The starting design is an antibody Fv that sits against a largely helical surface of a spider venom protein from Araneoidea.

Target sequence: MGGSFNKEPPRDVKPAFDKYVELNGVNGLLPATRFKNWLTEAFILGQDTEVTPVDIENVLSSNNIDRNGMNFDDFKKCVKDLAKGKKKRETRMINSLVSAAEANCGCSTCKGHP

Starting design: VH: QVQLVQSGAEVKKPGASVKVSCKASGYTFTRYDIHWVRQAPGQGLEWMGYIDTESGNTKYAQNFQDRVTMTRDTSISTAYMELSRLRSDDTAVYYCARSLFVLDDPDFAYWGQGTTVTVSS VL: DIVMSQSPSSLSASVGDRVTITCKSSQSLSPFSKYNLELAWYQQKPGKSPKLLIYWVFFRLSGVPDRFSGSGSGTDFTLTISSLQPEDFATYYCQQEDPSTTFGQGTKLEIK

Predicted structure:
Amino acid sequence: MGGSFNKEPPRDVKPAFDKYVELNGVNGLLPATRFKNWLTEAFILGQDTEVTPVDIENVLSSNNIDRNGMNFDDFKKCVKDLAKGKKKRETRMINSLVSAAEANCGCSTCKGHP
Amino acid sequence: QVQLVQSGAEVKKPGASVKVSCKASGYTFTRYDIHWVRQAPGQGLEWMGYIDTESGNTKYAQNFQDRVTMTRDTSISTAYMELSRLRSDDTAVYYCARSLFVLDDPDFAYWGQGTTVTVSS
Amino acid sequence: DIVMSQSPSSLSASVGDRVTITCKSSQSLSPFSKYNLELAWYQQKPGKSPKLLIYWVFFRLSGVPDRFSGSGSGTDFTLTISSLQPEDFATYYCQQEDPSTTFGQGTKLEIK
């Protein structure tokens, strides 16, 4: 019997990234601290999660992220490497990050109502 | 295995300067900033500033901006803090400290043993 | 600059007690997110250097007993010792890490 896998389609993370940079960035870059906060908001990073603070340090270091932060290509590479290192699906991490951004920015305060 | 070993206690008169050293071992010295924190008797911890050990660039707390100089010698893995125009209220234990991670905000996992500086006439 | 206010300033407790120390910042450390990772907790005993216990609000440093836990968000942060041990009598400091490094004034934990 052949089965089909139910795959969630990849969501576009670019609008969420651009919003985080607009709110938290310097010179169009996302600081490492804001990247860590986003991972926490998405429940990718936490006290008992599979992803650890050491994993994040290693991914930032291996991608040569400096004190100025990351552009979108850097961000994508860091998420890809983090997913690969934990044998997790990159699409699922991306979708979690998008959902977290929507919860912070797409709720009532972000909808243009005073 | 990471160690920060500081120079010994100093007794100074008001108006003098003091220079405290902090020798690092057990890691690549130029990869981490060295921070300086002081503690007056019976008081809390007061951050003084840091030096980027690779570049030599510094950032000082506003209260110390005009009296503190932080330097390093990468050839001997040693950082220095010099405080000038000493006053009696500069009497404190002076610590050097290093962060836990390279690119993170400073979570000081490693501390020197402290250097007591006493300023008295 | 951000001011970090700890409470209480001192506390008497018995071995086995649950102890809670709070730290409040004068403004939110993360204006976009509920999750602030820019806070650490230290223990200091007389005559000794500070010892890092908790970093990024709730991560225990390796070797720190699991009776120590951190929590908080926004402006309010808490260190909890779930069952106080004799070696836990010390002064505790919080530290915020952004935009500059600032310590709270400390909380002295004494034996009752």

All structures and binding effects described here are predicted, not measured. Numbering runs sequentially along each chain rather than following an antibody scheme.

In CDR-H3, heavy-chain Phe101, Val102 and Leu103 lie along the target between Pro53 and Asp66, while heavy-chain Asp33 and Asp104 form salt bridges with target Arg67 and Lys36, respectively. Light-chain Phe32 rests against target Tyr20, Leu23, Asn104 and Cys105. Light-chain Tyr55, Trp56, Phe58 and Phe59 cover a patch around target Leu45, Gly46 and Pro53.

The first candidate changes light-chain proline 31 to tyrosine and tyrosine 35 to valine, and is predicted to boost binding. Tyr31 lies against target Asn24, which proline only grazed. Val35 replaces a ring that had no stable partner, touching target Thr40 and Glu41 and hydrogen-bonding to Glu41 through its backbone. The smaller residue may let CDR-L1 settle closer. Both mutations are kept, and this design becomes the reference for comparison.

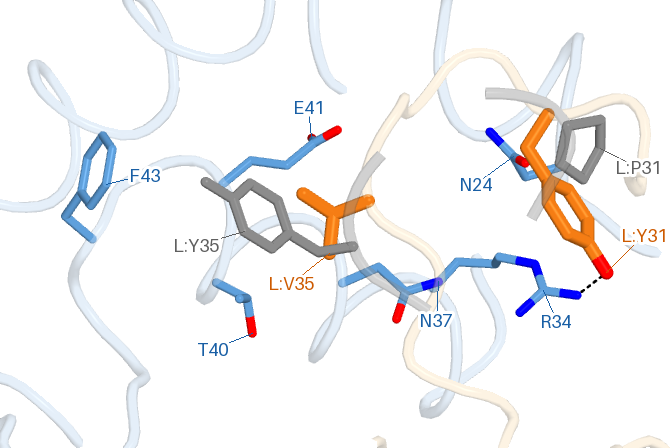
Light-chain proline 31 to tyrosine and tyrosine 35 to valine, old side chains gray and new orange, with target Asn24, Thr40 and Glu41 in blue. In every panel, a dashed line is a polar contact in that particular model; the text counts only contacts that most of the models share.

Changing heavy-chain valine 102 to lysine, with light-chain leucine 37 to aspartate and tyrosine 55 to methionine, ranks far worse. The original residues touch target Glu57, Lys36 and Pro53, respectively. The candidate cannot be placed reliably, so the cause is unclear, although the new charges look complementary to their target neighbours.

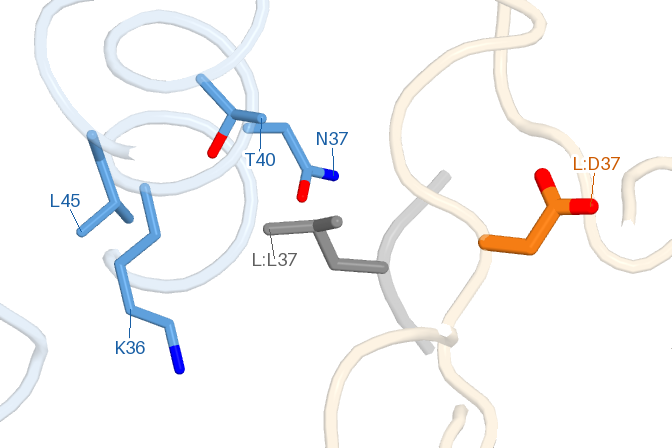
Light-chain leucine 37 to aspartate, beside target Lys36, Asn37 and Thr40.

With light-chain glutamate 38 and phenylalanine 59 both changed to tyrosine, the antibody is far less likely to bind, by the model. In the reference, Glu38 pairs with target Arg34 and hydrogen-bonds to Asn37, while light-chain Phe59 covers target Leu45, Gly46 and Pro53. Losing the salt bridge or burying a hydroxyl could be costly, but no dependable structure emerges to settle this.

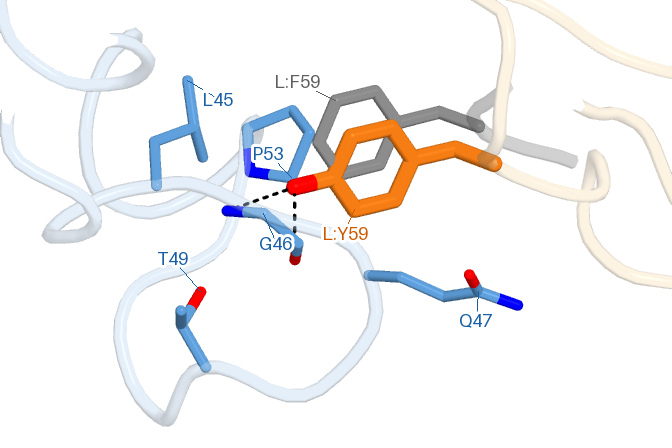
Light-chain phenylalanine 59 to tyrosine, near target Leu45, Gly46 and Pro53.

Heavy-chain phenylalanine 101 to tryptophan, combined with light-chain phenylalanine 32 to tyrosine and valine 35 to isoleucine, weakens the modelled interaction. Trp101 adds contact with target Val54, but Tyr32 gives up target Lys19, Ala101 and Cys110 while gaining Asn24. Light-chain Ile35 loses target Thr40 and the backbone bond to Glu41. Even modest added bulk may unseat CDR-L1.

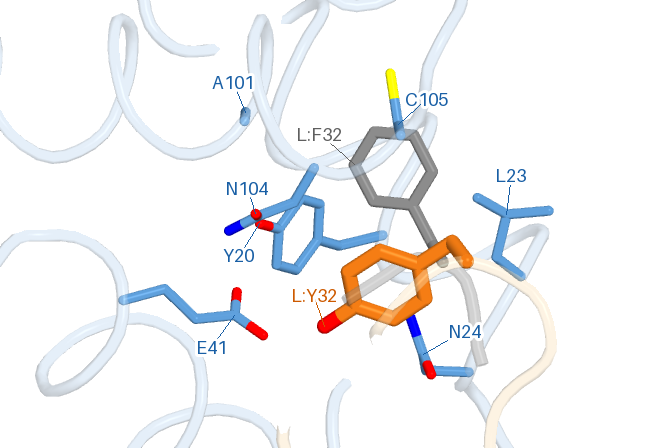
Light-chain phenylalanine 32 to tyrosine, among target Tyr20, Leu23, Asn24 and Cys105.

Light-chain phenylalanine 58 to proline and leucine 61 to aspartate are together predicted to diminish binding sharply. Phe58 lies on target Gly46 and Gln47 in the reference, whereas light-chain Leu61 has no regular partner. Proline might distort CDR-L2, though the candidate's placement is too uncertain to show it.

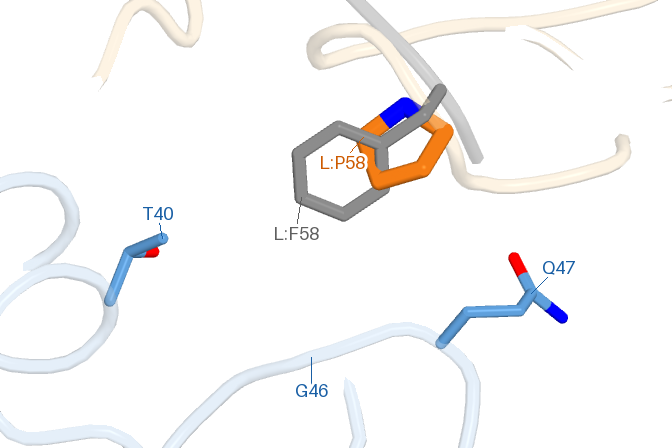
Light-chain phenylalanine 58 to proline, with target Thr40, Gly46 and Gln47.

A candidate changing heavy-chain valine 102 to serine and light-chain tyrosine 31 back to proline ranks about level with the reference. Serine keeps the backbone bond to target Glu57 and replaces valine's packing with another hydrogen bond. Proline loses the contact with target Asn24. This hints that light-chain Val35 supplied more of the earlier gain, unless serine masks a loss. The reference stands.

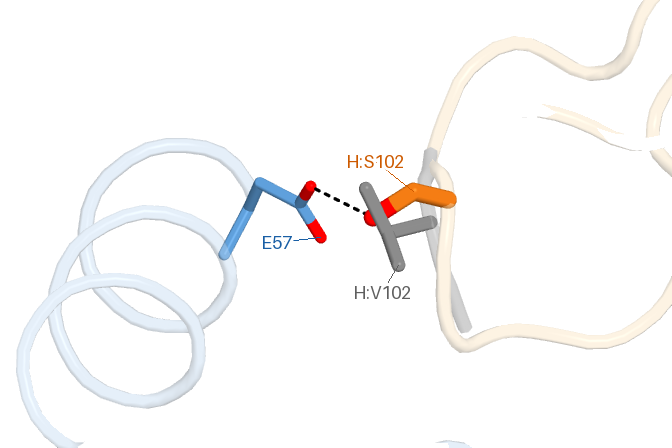
Heavy-chain valine 102 to serine, next to target Glu57.

When heavy-chain aspartate 104 to phenylalanine joins light-chain serine 33 to glycine and phenylalanine 58 to methionine, the modelled interaction gets much stronger. In the reference, Asp104 no longer has its starting salt bridge and only skims target Thr33 and Arg67. Phenylalanine instead nestles against target Ala32, Thr33, Lys36 and Glu57, plausibly using the nonpolar portions of these side chains.

Light-chain Gly33 gives up a hydrogen bond to target Glu41, and light-chain Met58 makes only faint contact. However, new backbone bonds link heavy-chain Leu103 to target Glu57 and light-chain Arg60 to target Gln47. The new ring is an attractive explanation, but its effect is not isolated. All three mutations enter the reference.

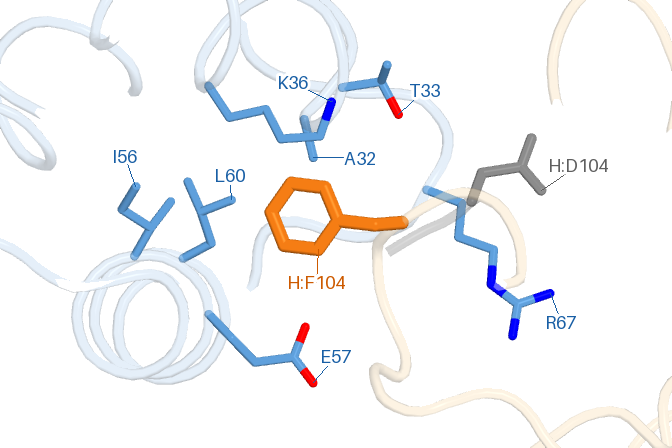
Heavy-chain aspartate 104 to phenylalanine, among target Ala32, Thr33, Lys36 and Glu57.

Heavy-chain glutamate 54 to lysine and valine 102 to serine leave predicted binding essentially unchanged. Position 54 makes no lasting contact with either charge. Ser102 preserves the backbone bonds to target Glu57 and Arg67, and its extra bond to Glu57 brings no evident benefit. Neither mutation is kept.

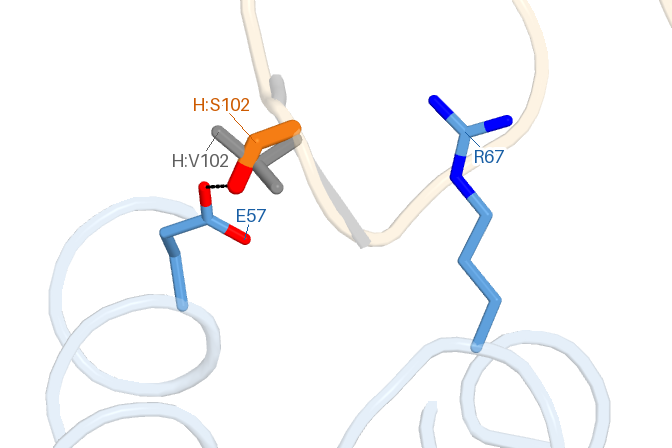
Heavy-chain valine 102 to serine, with target Glu57 and Arg67.

Changing light-chain lysine 34 to aspartate and leucine 37 to glutamine ranks worse. Position 34 trades its backbone bond to target Glu41 for contact with target Asn24, perhaps because the two acids repel. Glutamine only brushes target Lys36 and Asn37, whereas leucine fits against both and against Thr40.

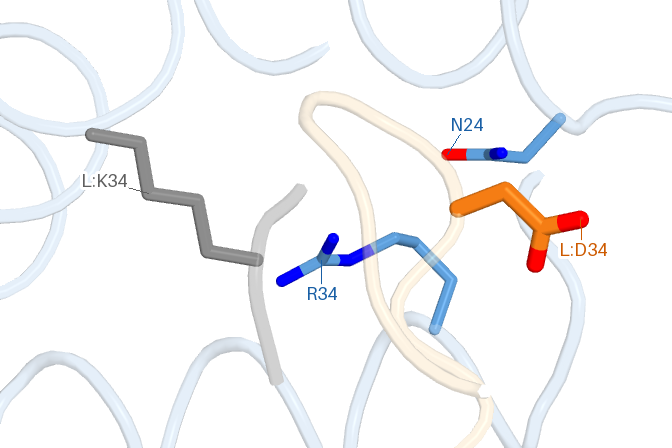
Light-chain lysine 34 to aspartate near target Asn24 and Arg34, with the old binder overlaid on the new pose.

Light-chain tyrosine 31 to leucine, glutamate 38 to aspartate and aspartate 98 to phenylalanine are predicted to diminish binding. All three original residues engage target Arg34, the acids through salt bridges. Leucine shifts to target Leu23, the shorter aspartate keeps only a bridge to target Lys36, and phenylalanine touches Arg34 without balancing its charge. Lost charge pairing is a likely contributor.

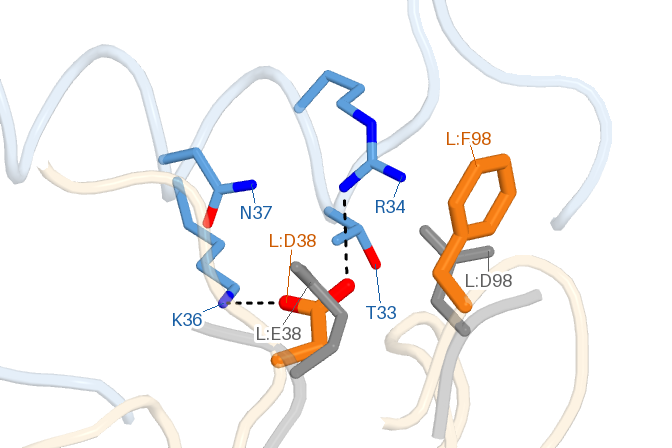
Light-chain glutamate 38 to aspartate and aspartate 98 to phenylalanine, with target Thr33, Arg34, Lys36 and Asn37.

The model makes binding much less likely for heavy-chain phenylalanine 101 to isoleucine and aspartate 105 to glutamine with light-chain leucine 37 to glutamine. Heavy-chain Ile101 loses target Pro53 and Val54, and the next two loop residues lose their backbone bonds to target Glu57. Heavy-chain position 105 has little contact to lose. Light-chain Gln37 retains only target Asn37, again suggesting that leucine fits better.

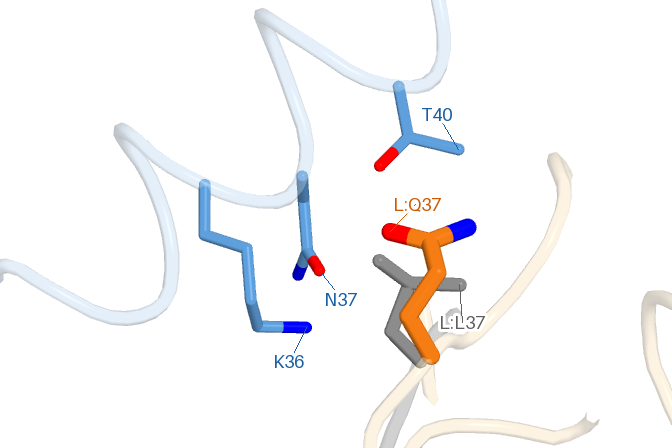
Light-chain leucine 37 to glutamine, beside target Lys36, Asn37 and Thr40.

With light-chain tyrosine 31 to glutamine and phenylalanine 32 to lysine, the modelled interaction is about as strong as before. Glutamine leaves target Arg34, and lysine keeps target Leu23 but loses Lys19, Tyr20, Asn24 and Cys105. The contacts do not explain why these losses cost so little. The reference is retained.

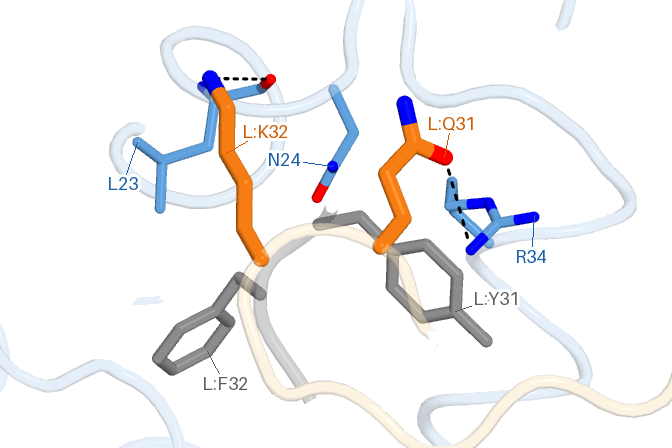
Light-chain tyrosine 31 to glutamine and phenylalanine 32 to lysine near target Leu23, Asn24 and Arg34, with the old binder overlaid on the new pose.

Heavy-chain valine 102 to serine, with light-chain serine 30 to valine and leucine 61 to alanine, ranks much the same and is not adopted. Neither light-chain position engages the target consistently, before or after. Heavy-chain Ser102 gains a hydrogen bond to target Glu57 while heavy-chain Leu103 loses one, possibly an even trade.

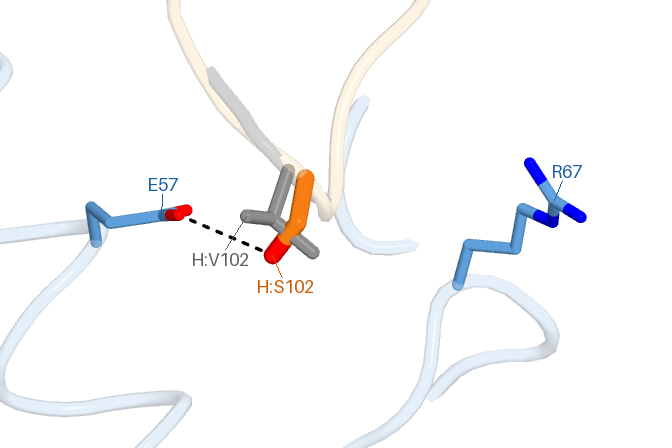
Heavy-chain valine 102 to serine, near target Glu57 and Arg67.

Heavy-chain arginine 31 to lysine and valine 102 to serine, plus light-chain valine 57 to alanine, have little predicted effect. The same exchange of bonds occurs at target Glu57, and the other two positions still lack stable contacts. These mutations are not carried forward.

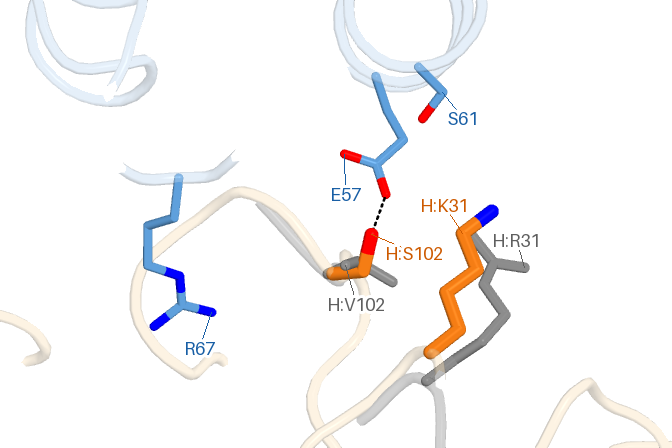
Heavy-chain arginine 31 to lysine and valine 102 to serine, with target Glu57, Ser61 and Arg67.

The best design carries heavy-chain Phe104 and light-chain Tyr31, Gly33, Val35 and Met58. It ranks far better than the start, and its interface is predicted with confidence.

Final design: VH: QVQLVQSGAEVKKPGASVKVSCKASGYTFTRYDIHWVRQAPGQGLEWMGYIDTESGNTKYAQNFQDRVTMTRDTSISTAYMELSRLRSDDTAVYYCARSLFVLFDPDFAYWGQGTTVTVSS VL: DIVMSQSPSSLSASVGDRVTITCKSSQSLSYFGKVNLELAWYQQKPGKSPKLLIYWVMFRLSGVPDRFSGSGSGTDFTLTISSLQPEDFATYYCQQEDPSTTFGQGTKLEIK

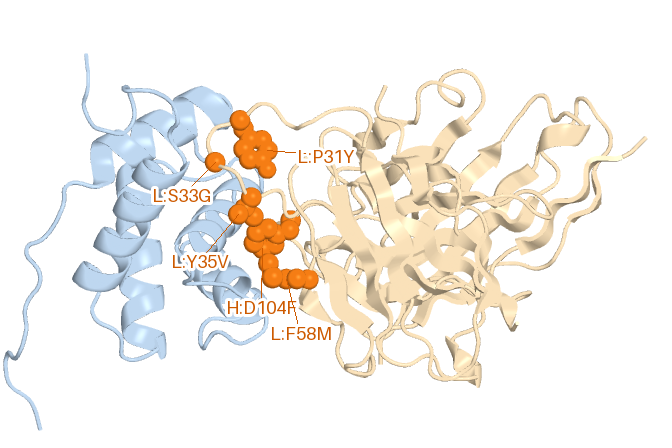
The final complex, target pale blue and binder pale orange, with side chains that differ from the start as orange spheres.

Against this target, the predictions favor a hydrophobic CDR-H3, with heavy-chain Phe101 over target Pro53 and Val54, heavy-chain Leu103 on target Leu60, and heavy-chain Phe104 beside target Ala32 and Lys36. The loop's backbone bonds to target Glu57, and heavy-chain position 102 accepts valine or serine. Acids suit the exposed basic residues: heavy-chain Asp33 for target Arg67, and light-chain Glu38 and Asp98 for target Arg34.

The predictions also favor compact, nonpolar light-chain Val35 and Leu37 along the target helix from Lys36 to Glu41, and aromatic light-chain Tyr55, Trp56 and Phe59 around target Pro53. Light-chain positions 31 and 32 appear more tolerant than their contacts suggest. Changes to avoid, each seen only in combination, include replacing heavy-chain Phe101 and, in the light chain, adding an acid at 34, bulk at 35, polarity at 37 or proline at 58, or altering the acids at 38 and 98.